Client: The target is a DUF4440 domain-containing protein from Burkholderiaceae.

Target sequence: MNSIVNQVRELEESRWSAMISSDIDRLDILLNDRLSWVHSSGHYDGKTEFLGRMASGKVTYLSIEHSSDARAHGDKTVVVTGLAKMRVLADGREHELKNRYTNVWVNEGGVWQMVGWQSTPVGV

Starting minibinder: QQDEDEEEDRQIRRILILARLLLRLMKKKGVNDKKQLAKVQRMVKKFKRRRKRRRSRRHPDDDDDDDFNPDYYKQLSQELKRRLYKL

Structure prediction before any mutation:
Amino acid sequence: MNSIVNQVRELEESRWSAMISSDIDRLDILLNDRLSWVHSSGHYDGKTEFLGRMASGKVTYLSIEHSSDARAHGDKTVVVTGLAKMRVLADGREHELKNRYTNVWVNEGGVWQMVGWQSTPVGV
Amino acid sequence: QQDEDEEEDRQIRRILILARLLLRLMKKKGVNDKKQLAKVQRMVKKFKRRRKRRRSRRHPDDDDDDDFNPDYYKQLSQELKRRLYKL
Repeated sequence: MNSIVNQVRELEESRWSAMISSDIDRLDILLNDRLSWVHSSGHYDGKTEFLGRMASGKVTYLSIEHSSDARAHGDKTVVVTGLAKMRVLADGREHELKNRYTNVWVNEGGVWQMVGWQSTPVGV
Repeated sequence: QQDEDEEEDRQIRRILILARLLLRLMKKKGVNDKKQLAKVQRMVKKFKRRRKRRRSRRHPDDDDDDDFNPDYYKQLSQELKRRLYKL
């Protein structure tokens, strides 16, 4: 039996993979309906806006390199902090991003979903 | 046959996700074209029923008179993506 930290690490890998493949169905399962996703530009997306940009092709994640640490806070919350280097195609322009991030996973009714993402640019 | 049933279920699920995203964004952005909103709402309801019938197929005589047409689903998905892009 894996710890909740290991469970969330597997879900994090699934989320990253789904973002690279634009797997909207998988992201719909992993992301909470109340998701707050704050991009490193300061722009805020809810779940619908985040998925809509990917589904429409306005945003495509071309490659993602990441490393992270995950810490449990009780048995229903895992906080993930990390560093991600991404190549992103947005509105026909390729961007290279290097961001420190925090995200939060919660368990509601036995299901783990990500409820928050916040990132801050570092040097690229 | 099994591969076709699984593929059709994936396509219906994709249509439902795209249509629900479109509907939510239209409402959030204050789109006031009631005919277009109702059209998307009807699409969501239609494909929810179709998926429910497929997943509960214990009655072979259920009214499912459409053959699986992957080009139809592909065209519909592309149209929904185009509309999402314009919002």

Consultant: All structures and effects here come from comparing computed predictions, with nothing measured.

Client: Does R51K hurt or help binding?

Consultant: Neither, by prediction. The binder's Arg51, in helix 2, has no lasting contact with the target, and neither does lysine. The starting design remains the incumbent.

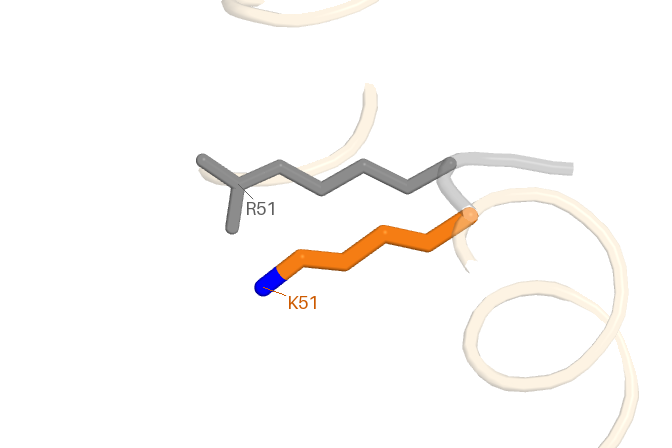
R51K, with the old side chain gray and the new one orange; target residues, blue in these close-ups, are too distant to appear. Each close-up shows one of several predicted models, with close polar atoms joined by dashes; a bond that most other predictions lack is treated as absent in the text.

Client: Does K28W make it a better binder?

Consultant: No, a worse one is predicted. Lys28 in the binder's helix 1 forms a salt bridge with the target's Glu49. Tryptophan is bulky and cannot pair charges, which may be why the candidate cannot be placed reliably on the target.

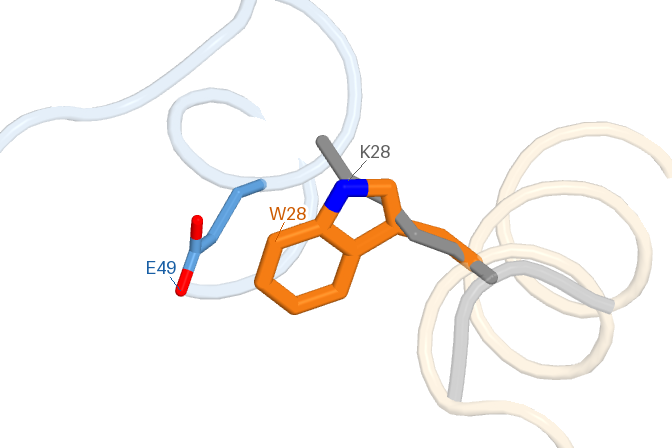
K28W beside the target's Glu49.

Client: Would it bind better or worse after L25D?

Consultant: Worse, the prediction suggests. Leu25, also in helix 1, rests against the target's Thr48 and Glu49. Aspartate replaces that greasy surface with a negative charge near the glutamate, probably a repulsive one, and the binding arrangement becomes uncertain.

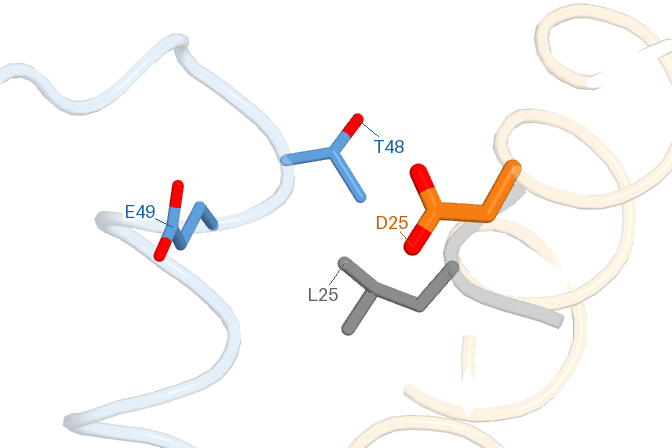
L25D with the target's Thr48 and Glu49.

Client: Is I17V a help or a hindrance?

Consultant: A predicted help, and this candidate becomes the incumbent. In helix 1, Ile17 touches the target's Ile24 and Asp25, whereas valine touches Ile24 and Asp28. The binder's Leu25 also loses contact with the target's Glu49. Valine keeps the hydrophobic pairing with one carbon fewer, perhaps letting the helix sit more comfortably.

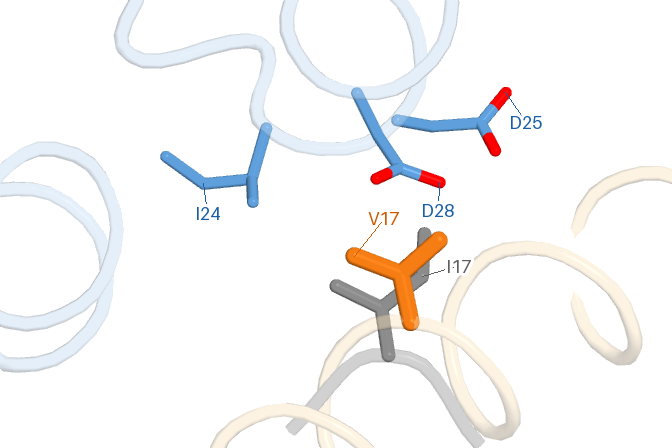
I17V among the target's Ile24, Asp25 and Asp28.

Client: Does L21A improve on that?

Consultant: No, predicted binding is weaker. Leu21 in helix 1 meets the target's Thr48 and Leu51, but alanine reaches only Thr48, and the binder shifts. Its Val17, Leu18 and Arg24 pick up the target's Leu51, Ala55 and Glu49, respectively. That apparently fails to repay the losses, which include the Lys28 salt bridge, Leu25 against the target's Thr48, and Tyr85 against its Ser56.

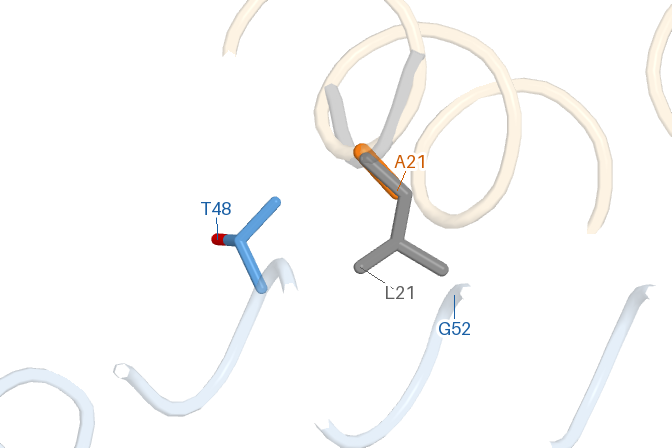
L21A near the target's Thr48 and Gly52, with the old binder overlaid on the new pose.

Client: Better or worse with L87Q?

Consultant: Worse, as modelled. Leu87, at the binder's tail, only grazes the target's Lys58, yet glutamine leaves the docking uncertain. So faint a contact doesn't explain the result.

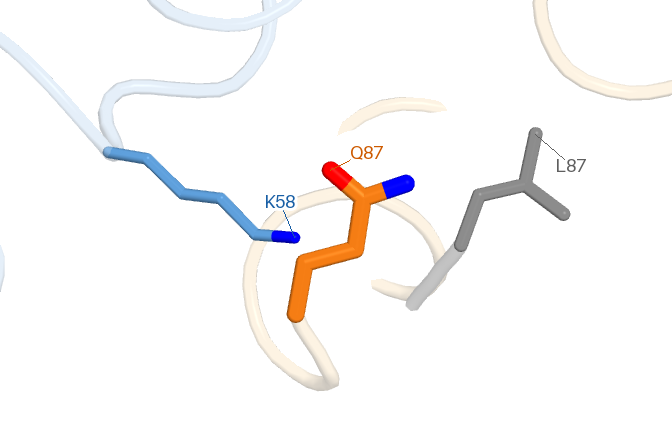
L87Q near the target's Lys58, with the variant overlaid on the earlier pose.

Client: Does L84V help or hurt?

Consultant: It is predicted to hurt badly. Leu84 in the binder's helix 3 lies against the target's Ser56, and with valine no dependable arrangement emerges. Valine is shorter and branches next to the backbone, so it may fit both this surface and the helix poorly.

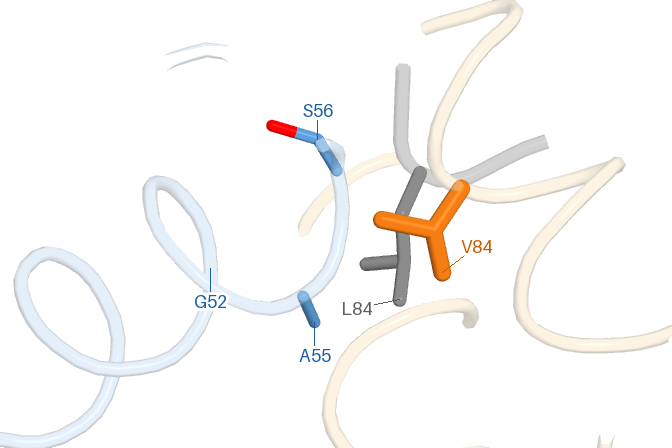
L84V facing the target's Gly52, Ala55 and Ser56.

Client: Do we get a better binder from L21T?

Consultant: No, a far worse one is expected. Threonine is shorter and more polar than the leucine that covers the target's Thr48 and Leu51, and the candidate finds no convincing placement. As with alanine, lost hydrophobic reach is a plausible cause.

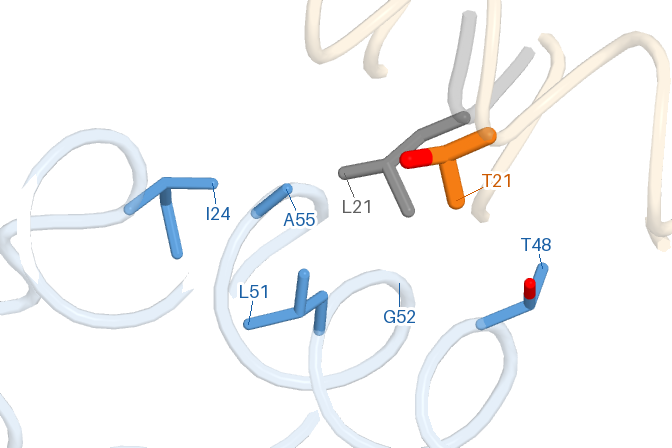
L21T amid the target's Ile24, Thr48, Leu51, Gly52 and Ala55.

Client: Would binding be stronger or weaker with L21M?

Consultant: Much weaker, by prediction. Methionine is hydrophobic and long enough, yet leucine's contacts with the target's Thr48 and Leu51 give way to an uncertain complex. Taken together, the substitutions suggest this spot needs leucine's branched shape as well as its greasiness.

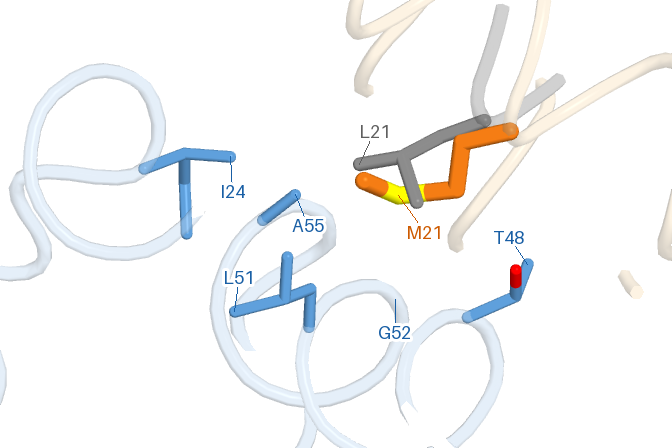
L21M amid the target's Ile24, Thr48, Leu51, Gly52 and Ala55.

Client: Does R24E hurt or help?

Consultant: It helps greatly in the prediction, and joins I17V in the incumbent. Arg24 in helix 1 only brushes the target's Thr48, while glutamate settles against it and forms a hydrogen bond, its carboxylate being well suited to a threonine hydroxyl. The binder's Arg20 also gains a salt bridge to the target's Asp28, though it comes near the like-charged Lys47. Both new bonds probably contribute.

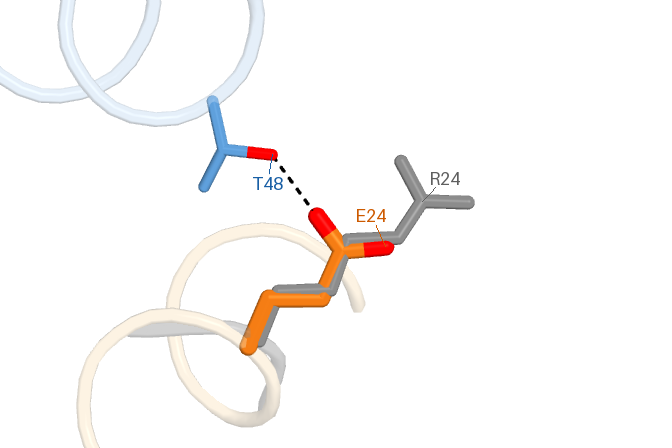
R24E beside the target's Thr48.

Client: Is the binder any better with L18M?

Consultant: Yes, it is predicted to be, so this change is kept too. Leu18 in helix 1 hardly reaches the target's Ala55, but the longer, flexible methionine makes proper contact. Elsewhere the binder's Arg14 gains a hydrogen bond to the backbone of the target's Ser22, while its Lys81 and Leu84 newly meet the target's Ser56 and Ala55, respectively. The benefit may be spread across these contacts.

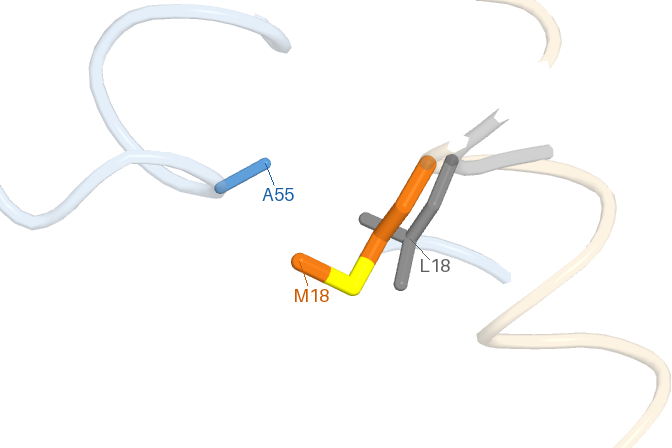
L18M beside the target's Ala55.

Client: Would it bind better or worse after Y85A?

Consultant: Neither, predicted binding is similar, and the incumbent stays. Tyr85 in helix 3 leans on the target's Ser56 and Lys58 and has a backbone hydrogen bond to Lys58. Alanine keeps only that bond, and the binder's Met18 loses the target's Ala55. The aromatic ring seems dispensable.

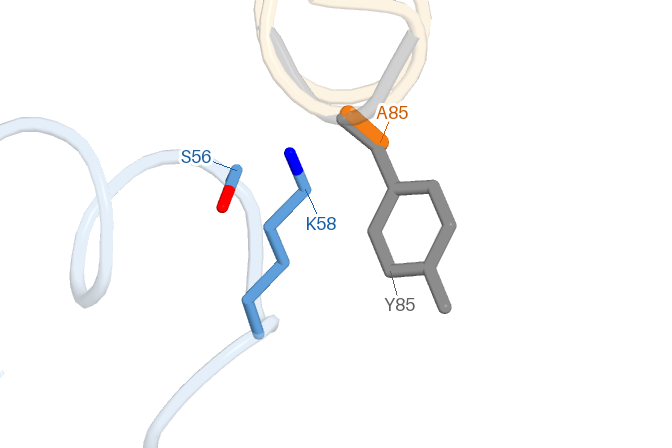
Y85A with the target's Ser56 and Lys58.

Client: What about L84Q, help or harm?

Consultant: Severe harm, as computed. The binder's Leu84 now covers the target's Ala55 and Ser56, and glutamine leaves the candidate without a trustworthy placement. A polar amide is probably a poor substitute against alanine's methyl group.

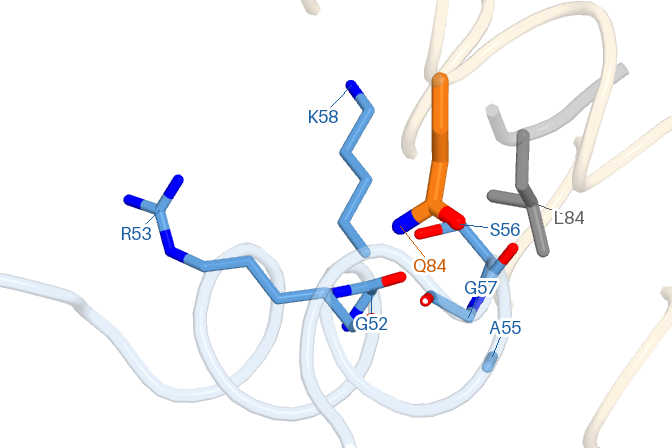
L84Q near the target's Gly52, Arg53 and Ala55 through Lys58, with the variant overlaid on the earlier pose.

Client: Does R50I make a better binder?

Consultant: No, it's predicted to be about the same, and it isn't kept. Neither arginine nor isoleucine at this helix 2 position engages the target consistently.

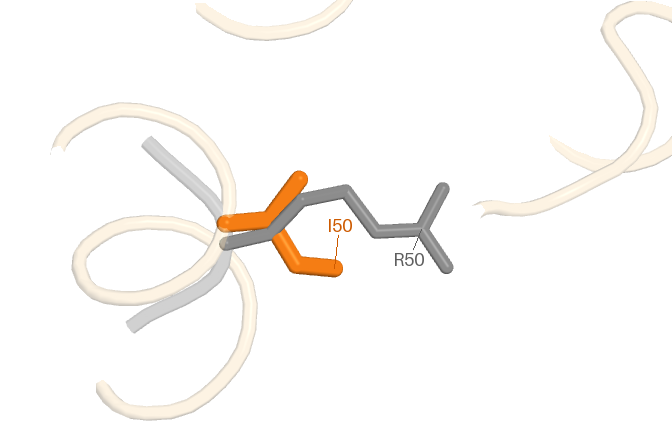
R50I, with no target residue near enough to show.

Client: Stronger or weaker after R10K?

Consultant: Neither, it is expected to be similar, so Arg10 stays. Both side chains at this helix 1 position lack stable target contacts. The binder's Met18 again loses the target's Ala55 at no evident cost, so that contact alone may not explain methionine's benefit.

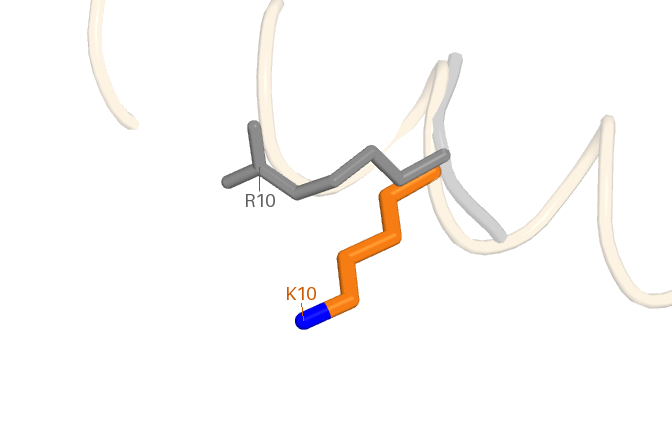
R10K, with no target residue within drawing range.

Client: Does L84V help or hurt on the present incumbent?

Consultant: It again hurts badly in the prediction. This time there are contacts to compare: leucine touches the target's Ala55 and Ser56, while valine touches Gly52 and Ser56. Losing Ala55 may matter, but valine also fares poorly before that contact exists, which points to leucine's overall length and shape.

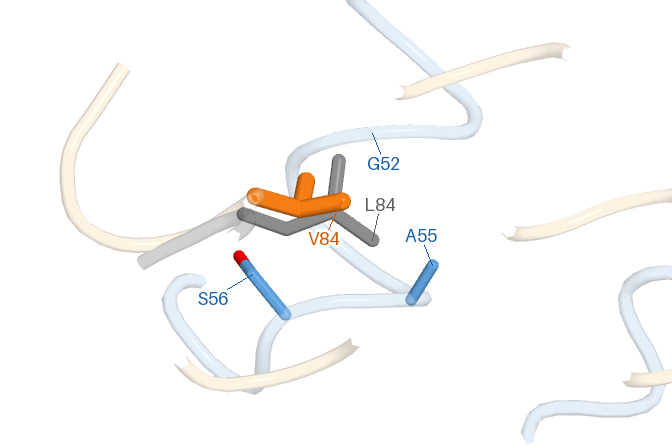
L84V facing the target's Gly52, Ala55 and Ser56.

Client: Does V17M make it a better binder?

Consultant: No, a worse one by prediction. Methionine keeps valine's contacts with the target's Ile24 and Asp28 and adds Asp25. However, the binder's Arg13 no longer nestles against that Asp25, its Arg14 loses the hydrogen bond to the target's Ser22, and its Met18 leaves the target's Ala55. Since valine also beats isoleucine, extra bulk here probably unsettles the neighbors.

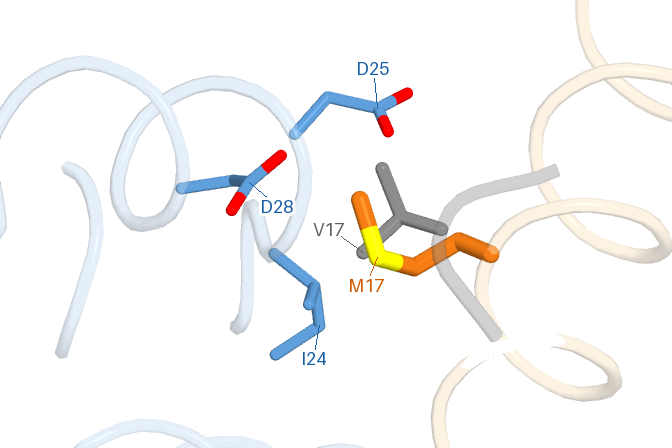
V17M among the target's Ile24, Asp25 and Asp28.

Client: Which design is best overall?

Consultant: The one carrying I17V, L18M and R24E. It is predicted to bind far better than the start, with a confidently modelled interface.

Final sequence: QQDEDEEEDRQIRRILVMARLLLELMKKKGVNDKKQLAKVQRMVKKFKRRRKRRRSRRHPDDDDDDDFNPDYYKQLSQELKRRLYKL

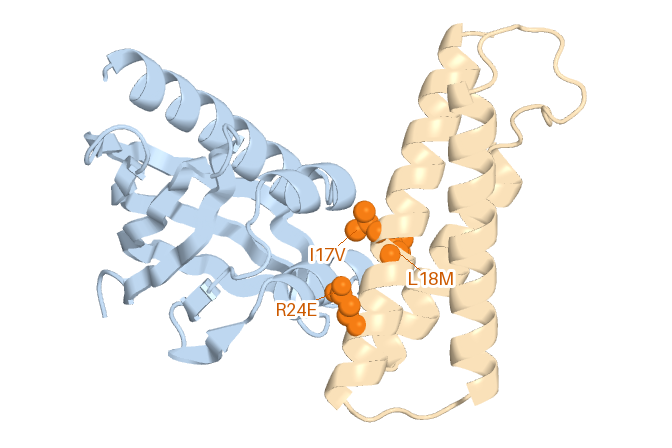
The final complex, with the target pale blue, the binder pale orange and the changed side chains as orange spheres.

Client: What does this target want from a binder?

Consultant: The predictions favor closely fitted hydrophobic side chains on the binder: Leu21 against the target's Thr48 and Leu51, Leu25 against Thr48 and Glu49, Leu84 against Ala55 and Ser56, a compact Val17 against Ile24, and Met18 toward Ala55.

Around these, they favor Glu24 hydrogen-bonding to the target's Thr48 and Lys28 pairing with its Glu49. The binder's Arg13 and Arg20 form salt bridges with the target's Asp25 and Asp28, and its Arg14 bonds to the Ser22 backbone, though these arginines go untested.

Binder positions 10, 50 and 51 and the Tyr85 ring tolerate the changes tried. The predictions argue against more bulk at 17, an acid at 25, tryptophan at 28, glutamine at 87 and, above all, replacing leucine at 21 or 84, even with another hydrophobic residue.